Biochemist: A tryptophan sits in a loop of our target, at a site it shares with several tyrosines, histidines and basic residues. The target is a variable surface protein from Aconoidasida, or possibly one domain of it, and the binder is a helical miniprotein of 76 residues.

Target sequence: MIIKTYNFHFIKKNYAHKFASPDCPNLINIKKVIYEKLKPICFHIKQDYTMGHHVHDMHFYGILCSPLFENKSYKDMNTIVEKLMSEINLAGRVKLHCQPPSRFNKMKKHVRWRWNLEK

Starting binder: SQEEREEVHYLYEIAETNLKEFVFAKFQGEKSKEELERMRRKAMRKIEEAERYARKYGLEEALREIDELKEQLAEV

How should I read the comparisons?

Structural biologist: Every structure and outcome here reflects how a computer model pictures the interface, and none is a measurement. Each design is built on and compared with the baseline, the best so far, and only a predicted gain carries its mutations forward.

Biochemist: What happens with I14F and E75D in the binder?

Structural biologist: I14 rests against the target's Y49 and T50, and E75 forms a salt bridge with its R112. The predicted loss is large, with no reliable placement of the binder. Phenylalanine may be too bulky, or aspartate too short, but the two effects can't be separated.

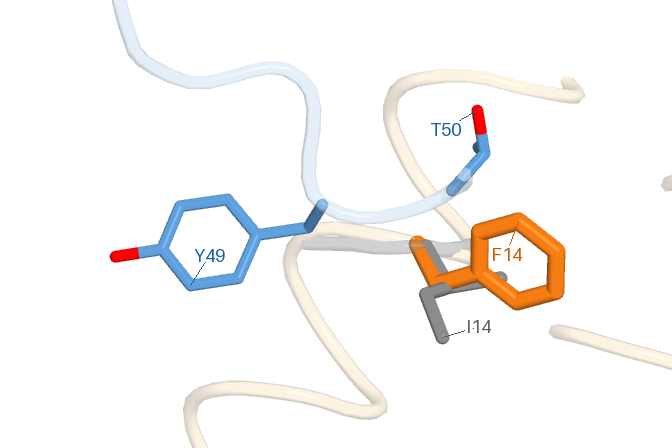
I14F overlaid on the baseline pose by target Y49 and T50, with the old side chain gray, the new one orange and target residues blue. Here and below, any dashes link polar atoms that lie close in one sampled model; some don't hold up in repeat predictions, and the text doesn't count them.

Biochemist: And E16Q with E30I?

Structural biologist: E16 pairs with target K46, while E30, in a binder loop, only grazes target Y74. This is another large predicted loss, and the pose is uncertain. Removing the charge facing K46 could be responsible, as could the newly hydrophobic loop residue.

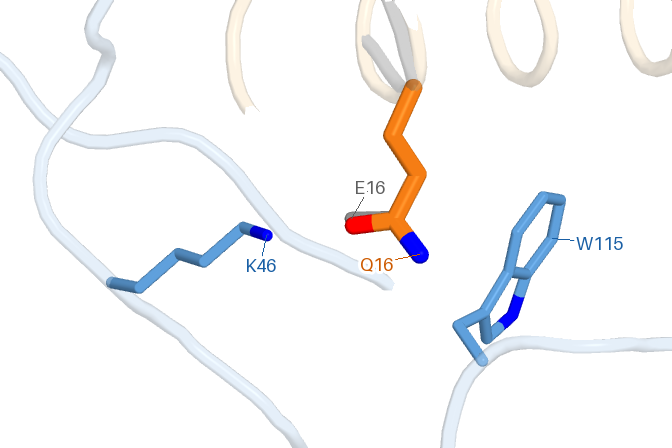
E16Q overlaid on the baseline pose, with target K46 and W115.

Biochemist: What about Q28V and E68D?

Structural biologist: Q28 touches target Y74, and E68 lies along target R114 in a salt bridge. The design shows a predicted loss. V28 still meets Y74, but D68 pairs with target R112 instead, so giving up R114 may be the cost.

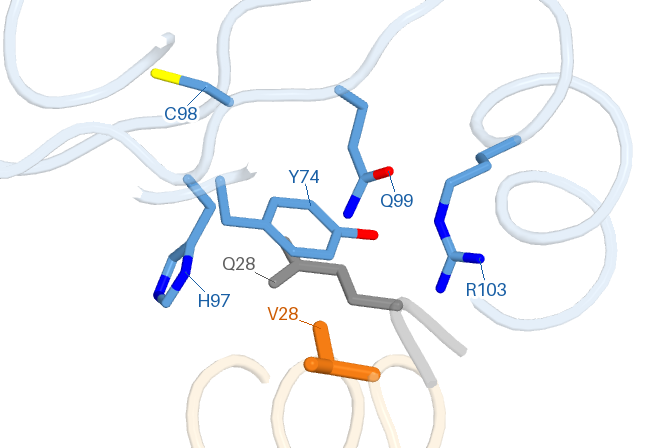
Q28V beside target Y74, H97 and Q99.

Biochemist: How do K20L and E21I fare?

Structural biologist: K20 lies against the target's Y61, W113 and W115, and E21 hydrogen-bonds to its Y61 and H97. A large predicted loss follows, with no dependable pose. These aromatic target residues also carry polar groups, which purely hydrocarbon side chains may leave without partners.

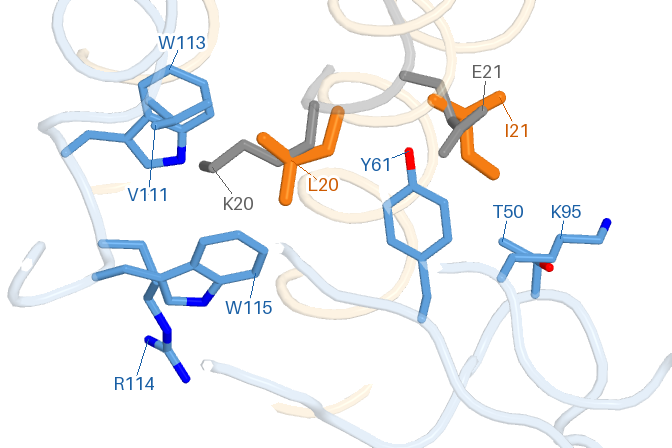
K20L and E21I among target Y61, K95, W113 and W115.

Biochemist: Suppose the mutations are E16A and E21N.

Structural biologist: E16 bridges to target K46, and E21 bonds to target Y61 and H97. Again the predicted loss is large, and the binder's position is unresolved. Asparagine can still hydrogen-bond, but both mutations remove negative charge, which plausibly matters against such a basic surface.

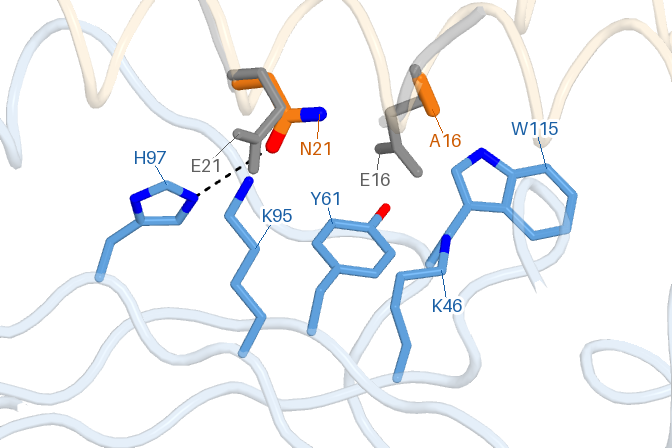
E21N and E16A with target K46, Y61, K95 and H97.

Biochemist: What does E21Y with F24I do?

Structural biologist: Near E21 and its hydrogen bonds, F24 nestles among the target's I63, H97, M107 and W113. The result is a predicted loss, though not a large one. No trustworthy pose emerges, so I can only suggest that tyrosine crowds the acid's place or that isoleucine fills the ring's space poorly.

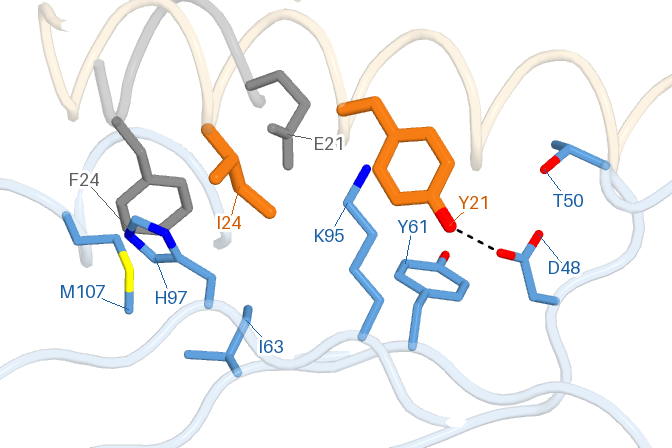
E21Y and F24I near target Y61, I63, H97 and M107.

Biochemist: And E6D with F24M?

Structural biologist: E6 has no lasting contact with the target, whereas F24 occupies that largely hydrophobic patch. The pair brings a large predicted loss and no credible pose. Suspicion falls on trading a rigid ring for a flexible chain, though F24M isn't isolated.

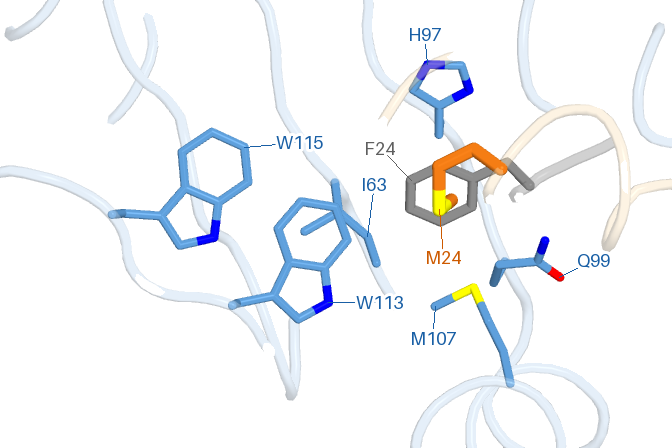
F24M among target I63, H97, M107 and W113.

Biochemist: What comes of T17H and V23I?

Structural biologist: T17 sits against target T50 and Y61, and V23 against target V111. This is a predicted gain, and both mutations enter the baseline. H17 keeps the same neighbours, while I23 and the binder's V76 now touch target H110. Binder Y10 and I14 let go of target Y49. Better packing around H110 may help, but neither mutation can take the credit alone.

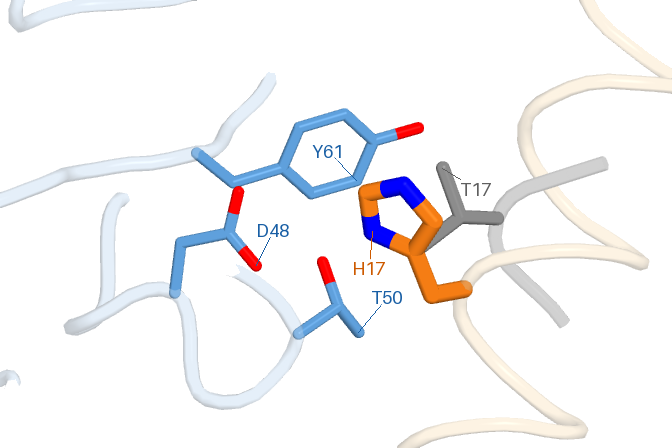
T17H beside target D48, T50 and Y61.

Biochemist: How about F24A with K56V?

Structural biologist: F24 now contacts the target's I63, H97, M107 and V111, and K56, on the binder's second helix, has no regular target partner. There is a large predicted loss. A24 reaches only H97, and binder E21 loses target Y61, although I14 regains target Y49. A methyl group probably leaves the ring's space unfilled.

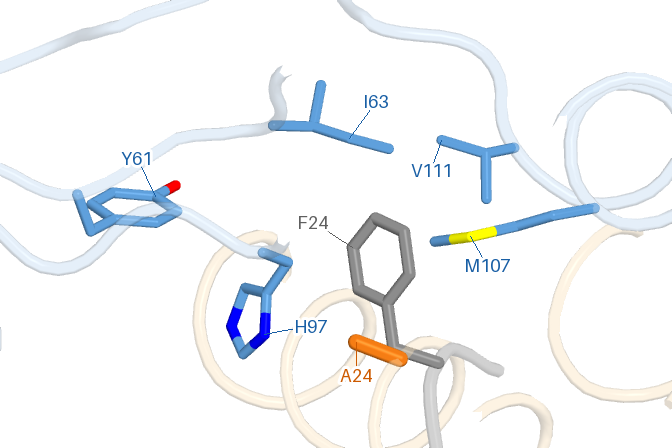
F24A with target I63, H97, M107 and V111.

Biochemist: And F24R with F27L?

Structural biologist: F24 fills the same patch, and F27, a helical turn along, leans on target M107 and H110. The predicted loss is large, and the binder can't be placed with confidence. Arginine would put a charge among hydrophobic residues, and leucine may cover less surface than the ring.

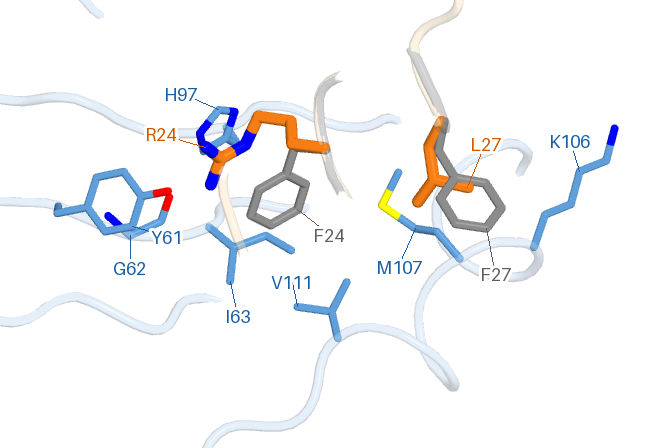
F24R and F27L overlaid on the baseline pose, with target I63, H97 and M107.

Biochemist: What about E21D alone?

Structural biologist: E21 rests on target Y61 and hydrogen-bonds to it and to target H97. Shortening it gives a large predicted gain, so D21 joins the baseline. It keeps the bond to H97 and adds a salt bridge with target K95. Binder H17 gains hydrogen bonds with target D48 and, through the backbone, Y61, while F24 reaches target Q99. The same charge on a shorter stalk seems to let the helix seat more snugly against the target's strands.

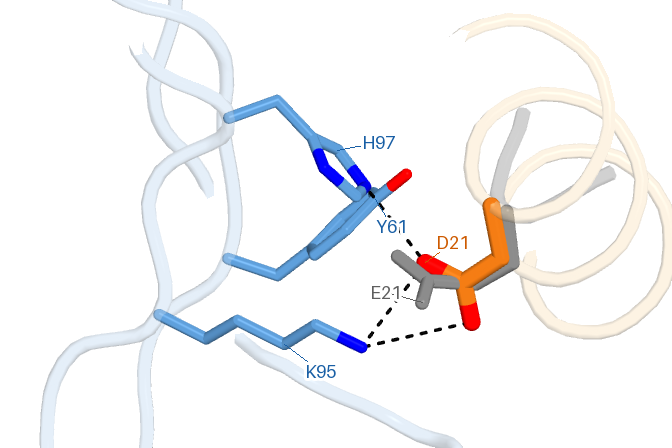
E21D beside target Y61, K95 and H97.

Biochemist: What follows from H17T and K20T?

Structural biologist: H17 engages the target's D48, T50 and Y61. K20 lies across its Y61, V111 and W113 and bonds to the backbone of its R112. The design makes a predicted gain and becomes the baseline. T17 gives up D48 but keeps the others, and T20 touches Y61 and W113, hydrogen-bonding to the tryptophan. A compact polar residue may suit that spot, though the two mutations aren't separated.

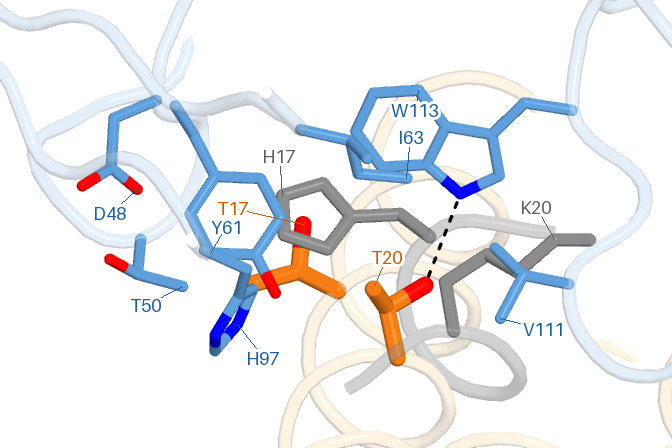
K20T and H17T with target D48, T50, Y61 and W113.

Biochemist: How does Y10I compare?

Structural biologist: Y10 lies against target Y49 and H53. The prediction is essentially unchanged, so tyrosine stays. I10 touches the same residues, and binder H9 adds a hydrogen bond to Y49. Packing here apparently doesn't require a ring.

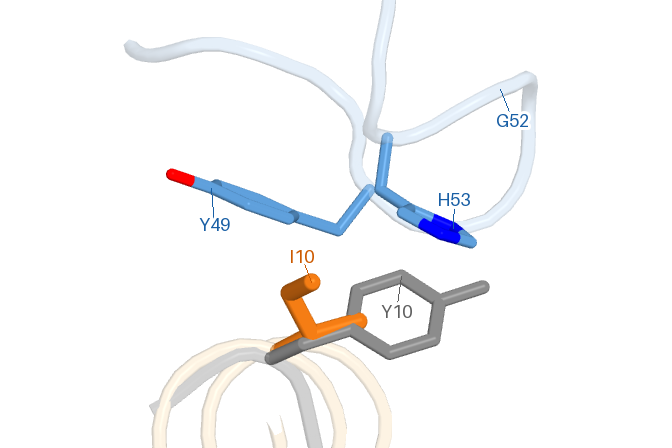
Y10I beside target Y49, G52 and H53.

Biochemist: And Q28M with E75P?

Structural biologist: Q28 meets target Y74, and E75 pairs with target R112. This one is a predicted loss. M28 keeps Y74, but P75 has no stable partner and the binder shifts, with I23 leaving target H110 and F24 leaving target V111. Proline removes the charge and may disturb the end of the third helix, although methionine could contribute too.

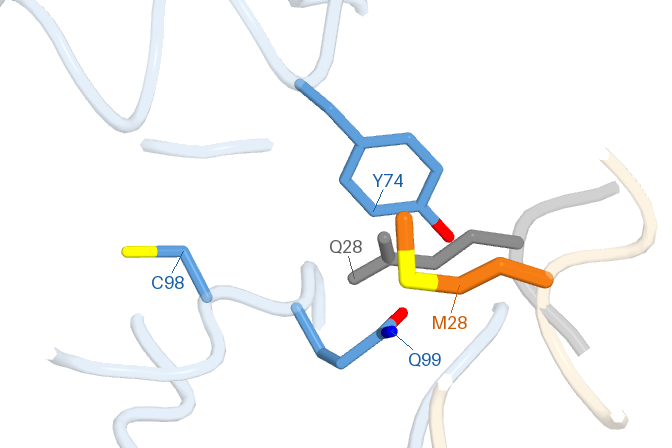
Q28M near target Y74, C98 and Q99.

Biochemist: What does E65M do?

Structural biologist: E65, on the binder's third helix, makes no persistent target contact. The outcome is level with the baseline. M65 does settle against target R114 and W115, so an added contact needn't bring a predicted gain.

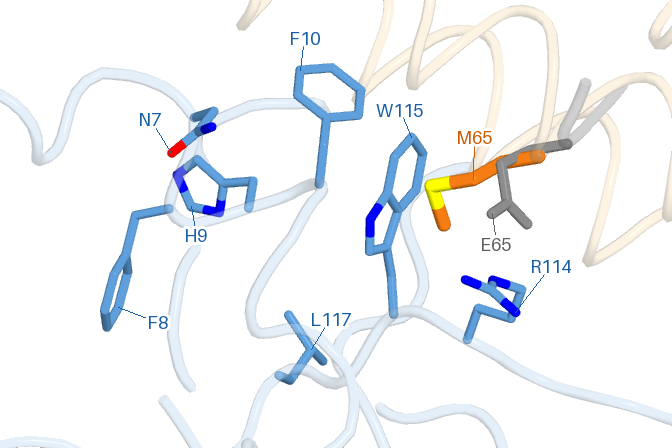
E65M with target R114, W115 and L117.

Biochemist: What about R5E and E13D?

Structural biologist: R5 has no consistent target partner, while E13 bridges to target K46 and touches target Y49. Together the mutations give a predicted loss. Yet D13 keeps both partners, E5 meets target F10, and binder T17 gains a hydrogen bond to K46. The contacts don't explain this result.

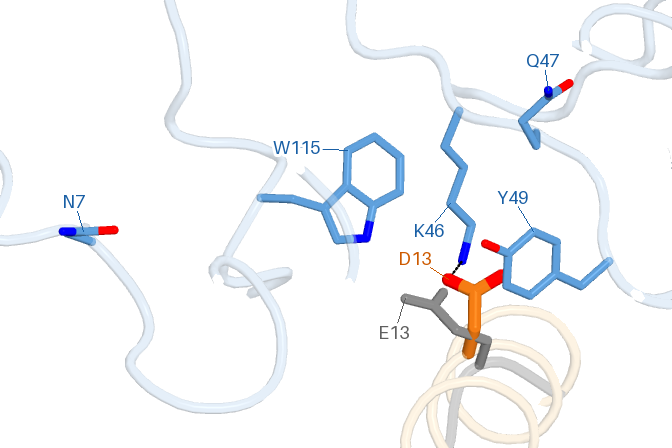
E13D beside target K46, Q47 and Y49.

Biochemist: How do I23V and K33E fare?

Structural biologist: I23 touches target H110 and V111, and K33 doesn't reliably engage the target. Neither gain nor loss is predicted, and the baseline stands. V23 keeps both neighbours, which suggests that either branched side chain serves in this setting.

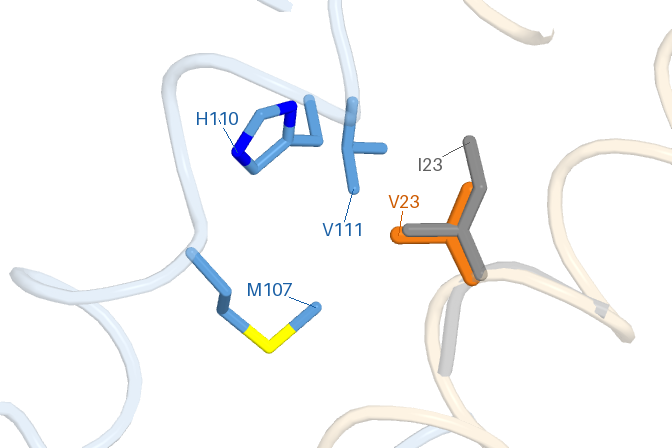
I23V near target M107, H110 and V111.

Biochemist: And Y12F?

Structural biologist: Y12, on the binder's first helix, has no sustained target contact. The design comes out about even. F12 touches target W115, but neither that contact nor the missing hydroxyl seems to matter much.

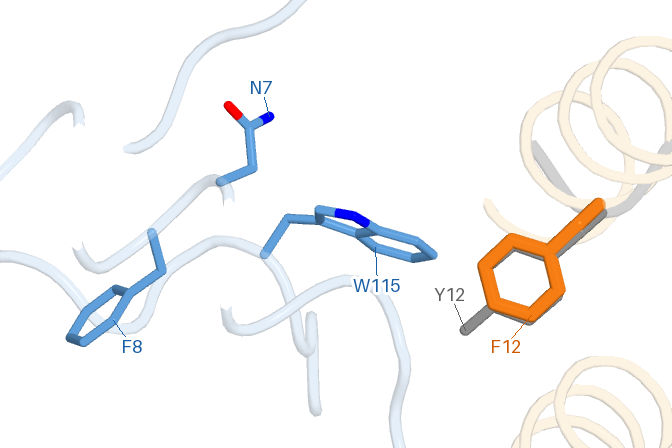
Y12F with target N7, F8 and W115.

Biochemist: What happens with D21S and I23L?

Structural biologist: In this baseline D21 hydrogen-bonds to the target's Y61 and H97 and pairs with its K95, while I23 rests on its H110 and V111. The predicted loss is large. The binder moves, S21 holds only Y61, and L23 only V111. Binder T20 also loses its bond to target W113, and V76 leaves H110. Serine's lack of charge is a likely cause, though leucine's different shape may share the blame.

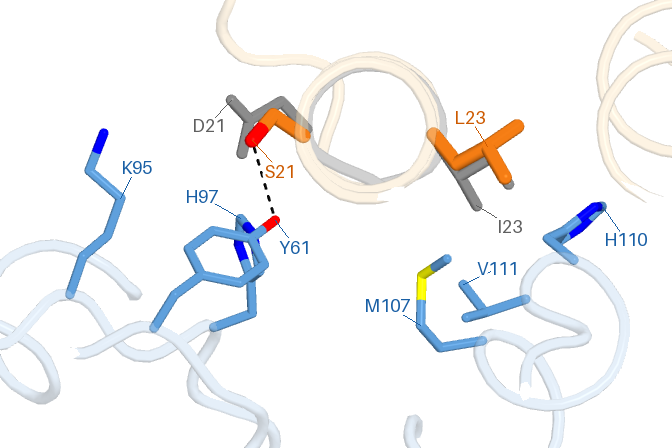
D21S and I23L with target Y61, K95, H97, H110 and V111.

Biochemist: Which design is best overall?

Structural biologist: The one carrying K20T, E21D and V23I, with position 17 back at threonine. It shows a large predicted gain over the start, and its interface is modelled with confidence.

Final binder: SQEEREEVHYLYEIAETNLTDFIFAKFQGEKSKEELERMRRKAMRKIEEAERYARKYGLEEALREIDELKEQLAEV

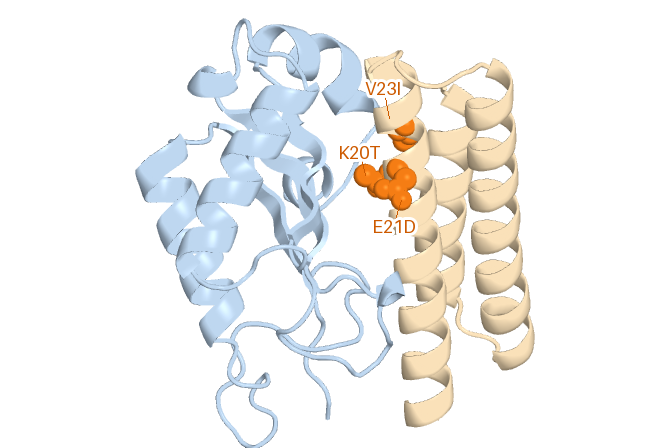
The whole final complex, with the target pale blue, the binder pale orange and side chains that differ from the start as orange spheres.

Biochemist: So what does this target want from a binder?

Structural biologist: The predictions favor an interface carried by the binder's first helix. The clearest preference is aspartate at 21, a short acid facing target Y61, K95 and H97. They also favor phenylalanine at 24, against target I63, H97 and M107. Every design replacing it is a predicted loss, though each has a second mutation.

Around that core, threonines at binder positions 17 and 20 suit the target's T50, Y61 and W113. Isoleucine or valine at 23 and phenylalanine at 27 cover its M107, H110 and V111, while tyrosine or isoleucine at 10 and isoleucine at 14 meet its Y49. Glutamates at 13 and 16 pair with target K46, and one at 75 with target R112.

With the caution that paired mutations require, the predictions argue against neutralizing the binder's acids at 16 and 21, shortening those at 13, 68 and 75, adding bulk at 14, or putting proline at 75. Extra hydrophobic contact with target W115 offers no clear predicted gain.